Designing a nanobody against a Bacteroidota zinc ribbon protein

The target is a putative zinc ribbon domain-containing protein from Bacteroidota, and the sequence used may be one domain of it. The site spans helices and loops, mixing nonpolar side chains with polar and charged ones.

Target sequence: MENKIICQSCGMPLDTEAVKGTEKNGLKSNEYCKYCYEDGTFKNPKMNLEDMENNVKNQMKKLELHEYAIQKAVNILPALKRWKSN

Starting binder, a nanobody of 125 residues: QVQLVESGGGSVQAGGSLRLSCAASGRTFSEYWMAWFRQAPGKERENVAVILWSESTTYYAESVKGRFTISRDNAKNTVYLQMNSLKPEDTAVYYCAALGLIDYKGGSGDGKLYWGQGTQVTVSS

The predicted pose of the binder on its target:
């Protein structure tokens, strides 16, 4: 029944108010996290899907995750709202 | 910016169980991808388990799959490692690690990997 809310830019869970981004009017976003979105705009507006995929991959490599796990996490990105309308 | 303190280590006979805890202080815990690493004497530090943002996004080293479970409680700012069916080769210092998320073009996140001081686990035959 419960829908999990995830950042539609990077896939991060929006499970507390503290991680949510903000709209121009200061209200918390239910679609984007604070690392991606603030004051109604993306903090990285020129980033494309490939850039985001590389960032997730690089962070996961710091944790020494196997290539299969990295690919699995990266594969959810194209379906997110920010990237899907391309 | 985050401090990590592990606990729950100790000595146990082979086949036994231990539960490690890692308490995080500082910034909001839910902002971090969390992991357990271990280092046995004379060996390189190695990843044991990772939990990204929820219980559904966990990864395990092949040597512990099926025996160890990583979990997190964001309300308590704590990550756990449940270790079952312990073997002598699991003997190591276990480290909690946290990876701070960054915004992708130099925002306020730091992208750094933070480490606890470690807790000793000893499994005797």
């Amino acid at each position: 029944m419960e829908n999990k809310i995830i950042c539609q830019s990077c896939g991060m869970p929006l499970d507390t108010e503290a991680v949510k981004g903000t709209e121009k009017n200061g209200l918390k976003s239910n679609e984007y996290c604070k690392y991606c979105y603030e004051d109604g705009t993306f903090k990285n507006p020129k980033m494309n899907l490939e850039d985001m995929e590389n960032n997730v991959k690089n962070q996961m490599k710091k944790l020494e995750l196997h290539e299969y796990a990295i690919q699995k996490a990266v594969n959810i990105l194209p379906a997110l709202k920010r990237w899907k309308s391309n | 910016q985050v401090q990590l303190v592990e606990s729950g280590g100790g000595s146990v006979q082979a086949g036994g169980s231990l539960r490690l805890s890692c308490a995080a202080s500082g910034r909001t815990f839910s902002e971090y991808w969390m992991a357990w690493f271990r280092q046995a004497p004379g060996k390189e530090r190695e990843n044991v388990a990772v939990i990204l943002w929820s219980e559904s996004t966990t990864y395990y080293a092949e040597s512990v799959k099926g025996r160890f479970t990583i979990s997190r409680d964001n309300a308590k700012n704590t990550v756990y490692l449940q270790m079952n069916s312990l073997k002598p080769e699991d003997t190591a210092v276990y480290y909690c690690a946290a990876l701070g998320l960054i915004d992708y073009k130099g925002g306020s996140g730091d992208g750094k990997l933070y480490w606890g001081q470690g807790t000793q686990v000893t499994v005797s035959s």

All structures and binding effects here are predictions from computer-built interfaces, not measurements. Residues are numbered sequentially along each chain, and CDR1, CDR2 and CDR3 are the nanobody's binding loops. Each trial changes the baseline, meaning the best design so far, and is compared with it.

1. Q: Does the Ser30Met, Trp53Ile and Leu113Glu variant lose affinity for the target?
A: Yes, a large loss is predicted. In the baseline, Trp53 in CDR2 rests against target Met12 and Pro13, while binder Ser30 and Leu113 only graze the surface. The variant cannot be placed reliably, so its contacts are unknown. Removing a broad aromatic ring from a nonpolar patch may hurt, but the three changes cannot be separated. The starting design remains the baseline.

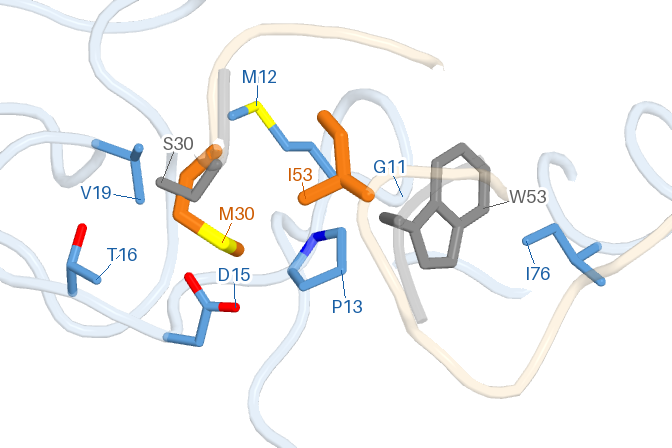
Trp53Ile and Ser30Met are overlaid on the baseline pose near target Met12, Pro13 and Val19, with old side chains gray, new ones orange and target residues blue. Here and below, any dashes link polar atoms that lie close in one sampled model; the text goes by what most predictions agree on, which may be fewer bonds.

2. Q: What do Lys105Arg and Gly106Ser do to complex formation?
A: Complex formation is predicted to be favoured. In CDR3, Lys105 only brushes target Asn44 and Met47, whereas arginine forms a salt bridge with target Glu38 and lies against Lys43 despite their like charges. Binder position 106 makes no lasting contact before or after. Binder Trp33, Trp53 and Asp110 also gain contacts, so the benefit may be spread across the interface. Both changes enter the baseline.

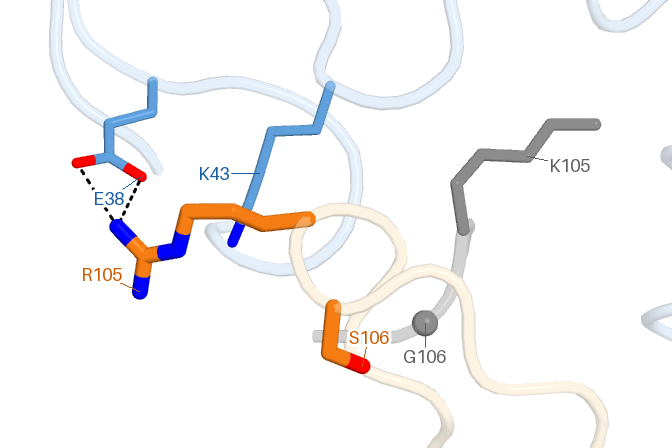
Lys105Arg and Gly106Ser are shown with target Glu38 and Lys43.

3. Q: Tighter or looser binding after Leu99Tyr and Arg105Asn?
A: Far looser, by prediction, with no dependable model of the complex. Binder Leu99 in CDR3 normally nestles against target Gln59, Lys62 and Leu63, where tyrosine may be too bulky. Neutral asparagine also cannot reproduce arginine's salt bridge to target Glu38. Either could contribute, and neither is kept.

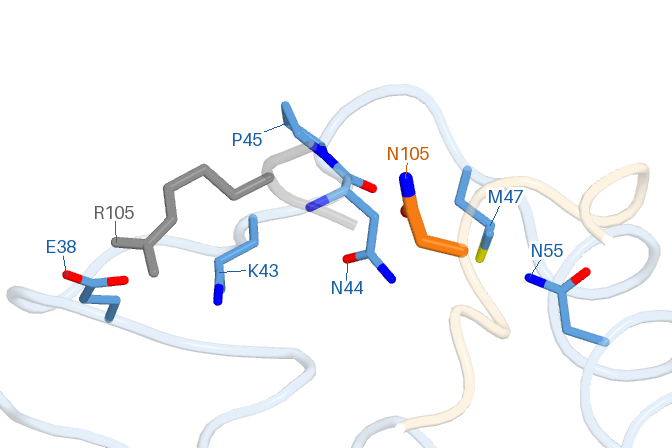
Arg105Asn is overlaid on the baseline pose near target Glu38 and Lys43.

4. Q: Do Ser56Arg and Arg105Lys reduce the binder's affinity?
A: No, predicted affinity seems steady. In CDR2, position 56 trades a hydrogen bond to target Asp15 for packing and a salt bridge with it. Binder Lys105 still touches target Lys43 but lacks the bridge to Glu38, and binder Asp110 stops packing against target Lys62. The gains and losses may cancel. The baseline stays.

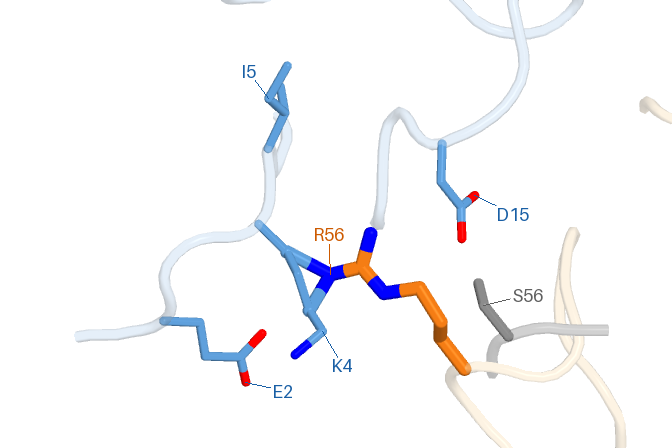
Ser56Arg is shown with target Glu2, Lys4, Ile5 and Asp15.

5. Q: Compared with the baseline, does the Trp53Leu, Tyr104Phe and Asp110Glu version have improved binding?
A: No, predicted binding declines. Binder Leu53 keeps target Met12 and Tyr35 but no longer reaches Val19. In CDR3, Phe104 lacks the tyrosine's hydrogen bond to target Asn55, and Glu110 only skims target Lys62, where aspartate forms a salt bridge. The bridge from binder Glu31 to target Lys34 also goes. Several losses may add up, and all three changes are dropped.

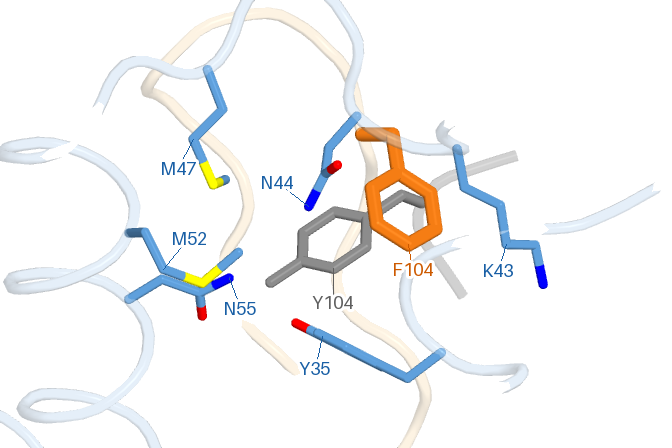
Tyr104Phe is shown with target Tyr35, Lys43, Asn44, Met47 and Asn55.

6. Q: Does the Leu52Phe and Ser54Asp variant lose affinity?
A: Yes, it is predicted to lose affinity. In the baseline's CDR2, Leu52 touches target Pro13 and Ser54 hydrogen bonds to target Asp15. The variant sits differently, with its Phe52 against target Lys72 and Ala73 and its Asp54 just grazing target Lys4. Repulsion between the new aspartate and target Asp15 is a plausible cause of the shift. Neither change is kept.

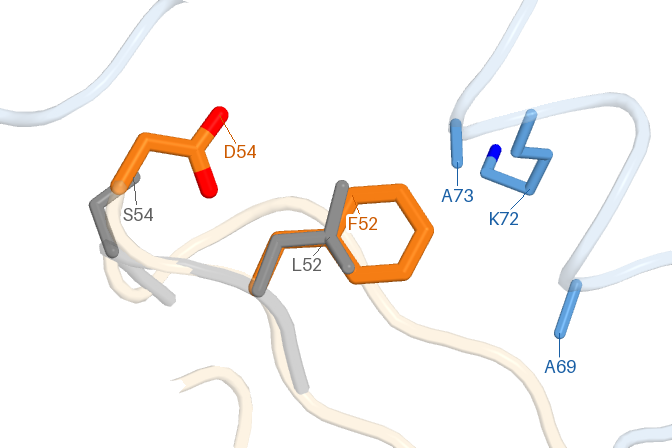
Leu52Phe and Ser54Asp are shown with target Ala69, Lys72 and Ala73.

7. Q: How do Leu52Ser and Ser54Ala affect complex formation?
A: It is predicted to be disfavoured. Binder position 52 exchanges packing against target Pro13 for a hydrogen bond to Asp15, and binder Ala54, lacking a hydroxyl, bonds to that aspartate through its backbone. However, the binder shifts: its Trp33 and Phe37 leave target Leu63, and its Glu31 loses the bridge to target Lys34. The new polar contacts apparently do not repay those losses, and the baseline stands.

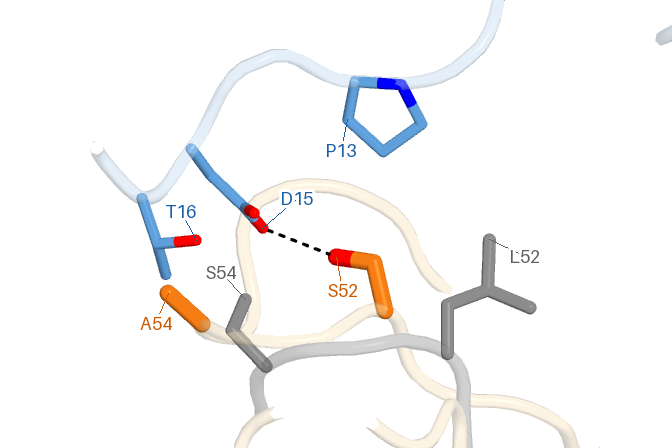
Leu52Ser and Ser54Ala are shown with target Pro13, Asp15 and Thr16.

8. Q: Tighter or looser binding after Leu99His and Arg105Lys?
A: Much looser binding is expected, and no trustworthy arrangement emerges. Histidine puts a polar ring where leucine meets target Gln59, Lys62 and Leu63, while lysine replaces the arginine paired with target Glu38. Since Arg105Lys is tolerated in trial 4, suspicion falls on Leu99His, although it is not tested alone. Both are discarded.

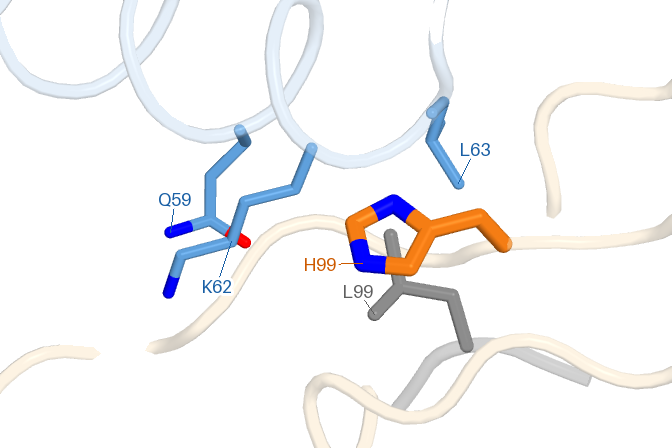
Leu99His is shown with target Gln59, Lys62 and Leu63.

9. Q: Do Glu31Tyr, Ser56Glu and Leu99Phe reduce affinity?
A: Yes, computed affinity seems to decrease. In CDR1, position 31 swaps its salt bridge with target Lys34 for packing against Met12 and Tyr35. Binder position 56 loses its hydrogen bond to target Asp15, perhaps through charge repulsion. Binder Phe99 meets target Leu63 and Leu65 but leaves Gln59 and Lys62. The whole binder shifts, making blame hard to assign, and the baseline is unchanged.

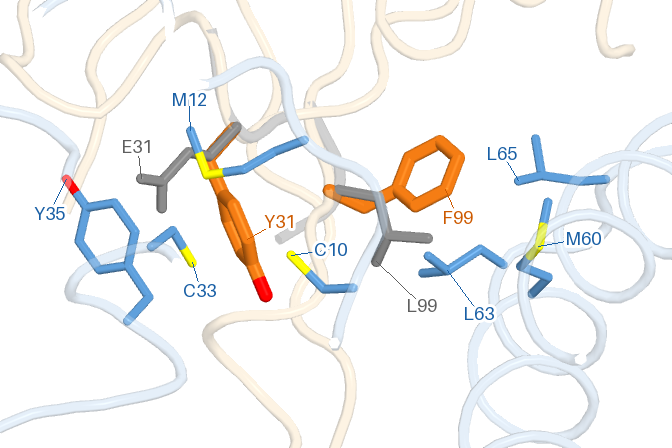
Leu99Phe and Glu31Tyr are shown with target Met12, Tyr35, Leu63 and Leu65.

10. Q: Does the Ser30Glu and Gly107Pro version bind better than the baseline?
A: No, predicted binding is on a par. Neither original residue has a stable contact with the target. Glu30 in CDR1 just reaches target Ala18 and Val19, while Pro107 in CDR3 stays clear. Binder Ile102 gains contact with target Asn55 to no evident benefit. These peripheral changes seem tolerated but are not carried forward.

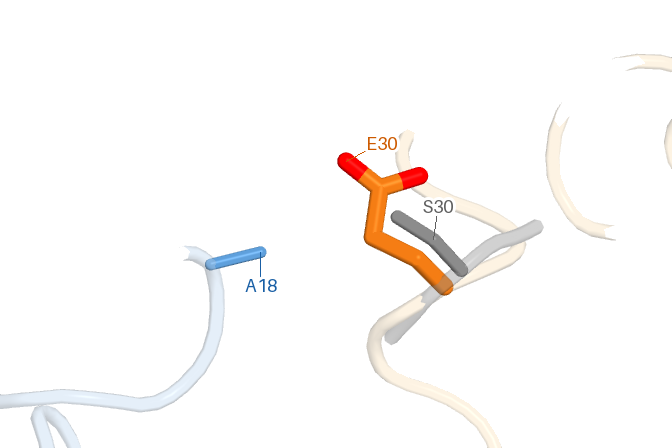
Ser30Glu is shown with target Ala18.

11. Q: Does the Trp53Leu, Leu99Pro and Gly111Asn variant lose affinity?
A: Yes, the predicted loss is large, and the binder finds no convincing position. Leucine offers less surface than tryptophan to target Met12, Val19 and Tyr35. Proline restricts the CDR3 backbone beside target Leu63, and asparagine adds bulk where binder Gly111 makes a backbone hydrogen bond to target Lys62. Any of these could matter, and none is kept.

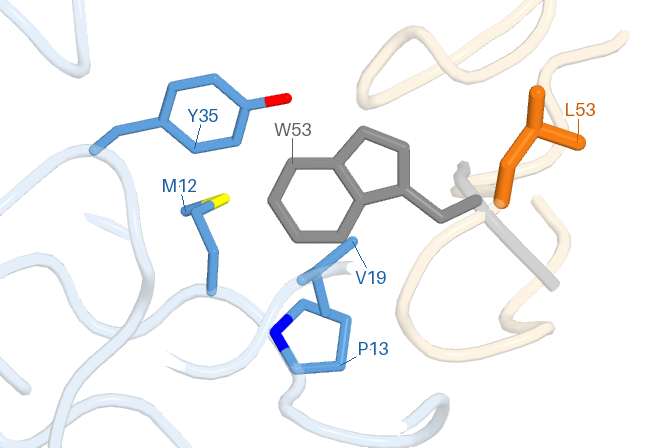
Trp53Leu is overlaid on the baseline pose near target Met12, Pro13, Val19 and Tyr35.

12. Q: What do Leu52Phe and Arg105Lys do to complex formation?
A: They are predicted to leave it essentially unaffected. Binder Phe52 rests on target Pro13 as leucine does, and binder Lys105 keeps target Lys43 while giving up the bridge to Glu38. That bridge therefore looks dispensable. Tolerance of phenylalanine here also suggests that Ser54Asp is the likelier problem in trial 6. The baseline stays.

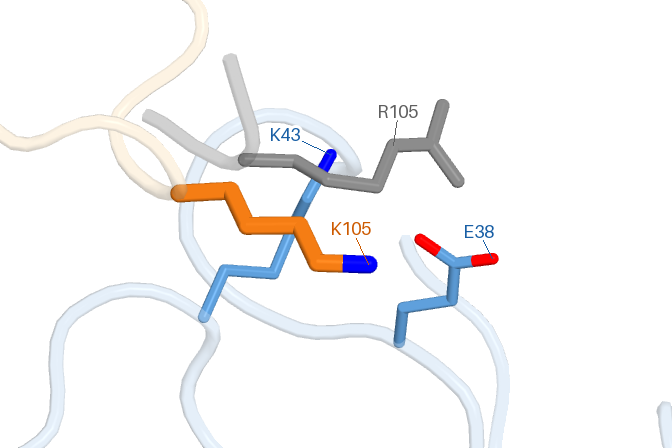
Arg105Lys is shown with target Glu38 and Lys43.

13. Q: Tighter or looser binding after Ala35Pro, Tyr59Leu and Gly111Leu?
A: Far looser in the prediction, with the complex too uncertain to read. In the baseline, Ala35 at the end of CDR1 brushes target Leu63, Tyr59 in CDR2 covers target Leu65 and Ala69, and binder Gly111 bonds to target Lys62. Backbone strain, lost aromatic packing and crowding at the glycine are all possible causes. The changes are dropped.

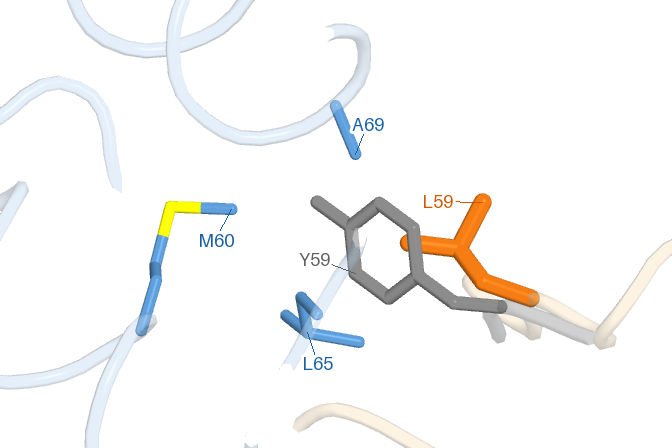
Tyr59Leu is overlaid on the baseline pose near target Met60, Leu65 and Ala69.

14. Q: Do Ala35Arg and Ser54Phe reduce affinity?
A: Yes, modelled affinity seems to fall sharply. Arginine puts a long, charged side chain where alanine lies near nonpolar target Leu63. Phenylalanine replaces the small serine that hydrogen bonds to target Asp15. Both may be too large, but there is no reliable structure to confirm it. Neither is kept.

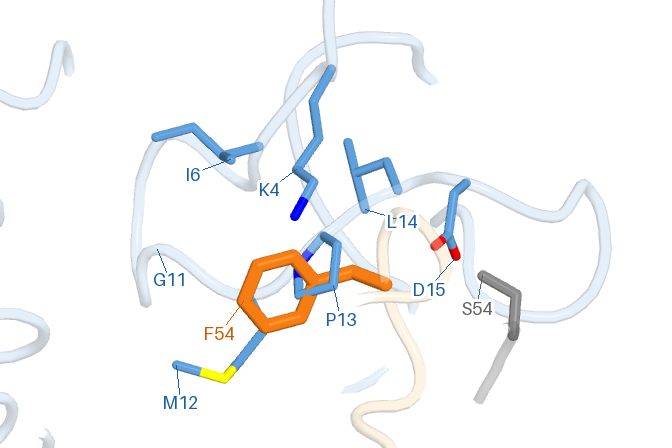
Ser54Phe is overlaid on the baseline pose near target Lys4, Pro13 and Asp15.

15. Q: Compared with the baseline, does the Leu101Tyr, Tyr104Phe and Arg105Lys version have improved binding?
A: Yes, predicted binding improves. In CDR3, Tyr101 keeps leucine's contacts with target Tyr35 and Gln59 and adds Cys10 and Met12. Binder Phe104 still lies against target Met47 and Asn55, without the hydrogen bond, and binder Lys105 holds neither target Glu38 nor Lys43. Wider aromatic coverage at position 101 may outweigh these losses, though no variant isolates it. All three changes enter the baseline.

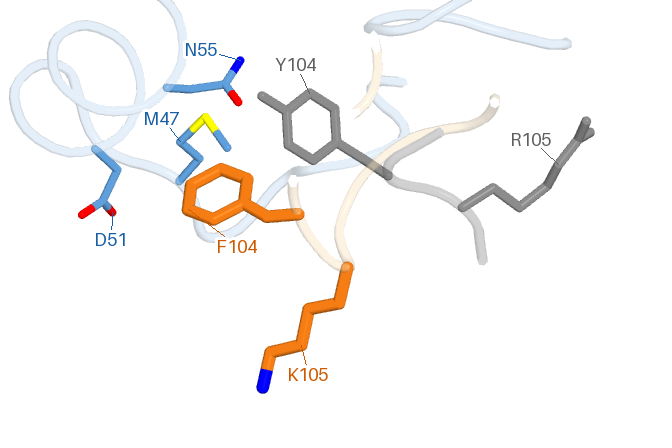
Tyr104Phe and Arg105Lys are shown with target Met47, Asp51 and Asn55.

16. Q: Does the Ser30Glu and Ser56Arg variant lose affinity?
A: No, it is predicted to gain affinity. Binder Glu30 settles against target Ala18, which serine only grazes, and binder Arg56 lies along target Asp15 in place of serine's hydrogen bond. Binder Phe104 gains a backbone-to-backbone hydrogen bond with target Tyr35, although binder Tyr59 leaves target Met60. Each change appears earlier in a neutral pair, so their value may depend on context. Both are carried forward.

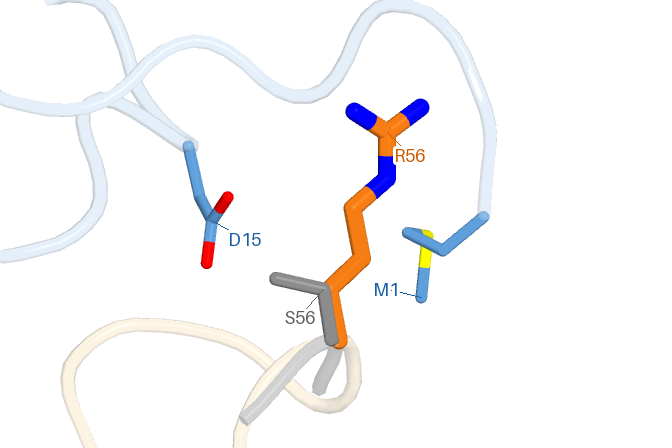
Ser56Arg is shown with target Met1 and Asp15.

17. Q: How do Arg56Gly and Asp103Glu affect complex formation?
A: It is predicted to be disfavoured. Glycine retains only a faint touch where arginine lies along target Asp15. In CDR3, Glu103 loses aspartate's salt bridge with target Lys43, suggesting that length matters as well as charge. The backbone bond between binder Phe104 and target Tyr35 also disappears. The baseline stands.

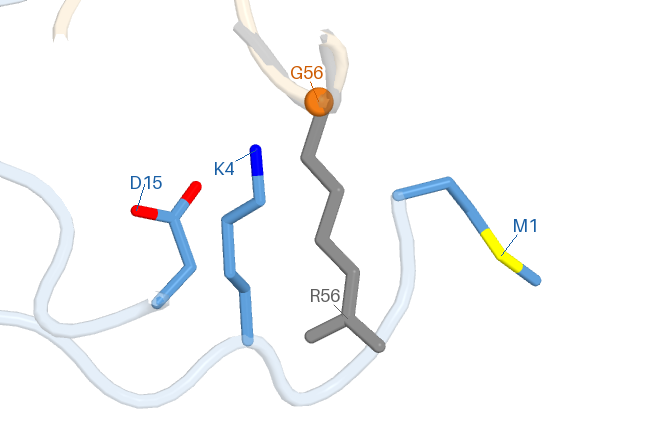
Arg56Gly is shown with target Met1, Lys4 and Asp15.

The best design overall comes from trial 16, and its confidently modelled interface is predicted to bind far better than the starting one. It carries Ser30Glu, Ser56Arg, Leu101Tyr, Tyr104Phe and Gly106Ser, with position 105 back to lysine.

Final sequence: QVQLVESGGGSVQAGGSLRLSCAASGRTFEEYWMAWFRQAPGKERENVAVILWSERTTYYAESVKGRFTISRDNAKNTVYLQMNSLKPEDTAVYYCAALGYIDFKSGSGDGKLYWGQGTQVTVSS

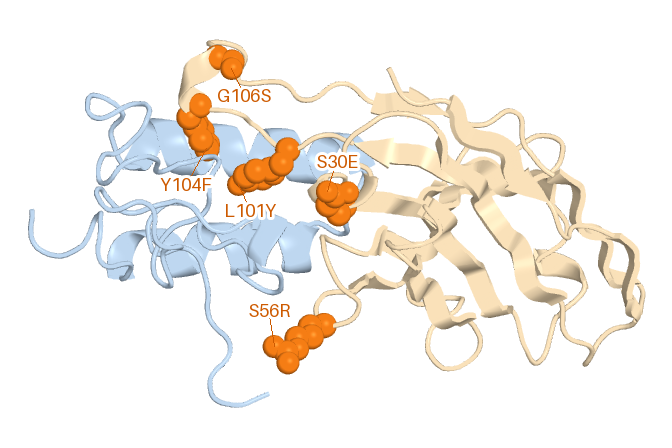
The final complex is shown with the target pale blue, the binder pale orange and side chains that differ from the start as orange spheres.

For this target, the predictions favour broad nonpolar coverage. Binder Trp33, Phe37, Val50 and Leu99 gather around target Leu63, with binder Tyr59 on nearby target Leu65. Large aromatics at binder positions 53 and 101 cover target Met12 and Tyr35, while binder Phe104 reaches target Met47 and Met52.

Around that core, they favour well-placed polar partners: binder Glu31 and Asp103 for target Lys34 and Lys43, binder Ser54 and Arg56 for target Asp15, and the backbone of binder Gly111 for target Lys62. Binder position 105 accepts lysine or arginine, and position 52 can accept leucine or phenylalanine.

The predictions disfavour acidic residues facing target Asp15, proline or arginine at binder position 35, a smaller side chain at 53, and the replacements tried for binder Leu99 and Gly111. Because every trial combines changes, these preferences for single positions remain inferences.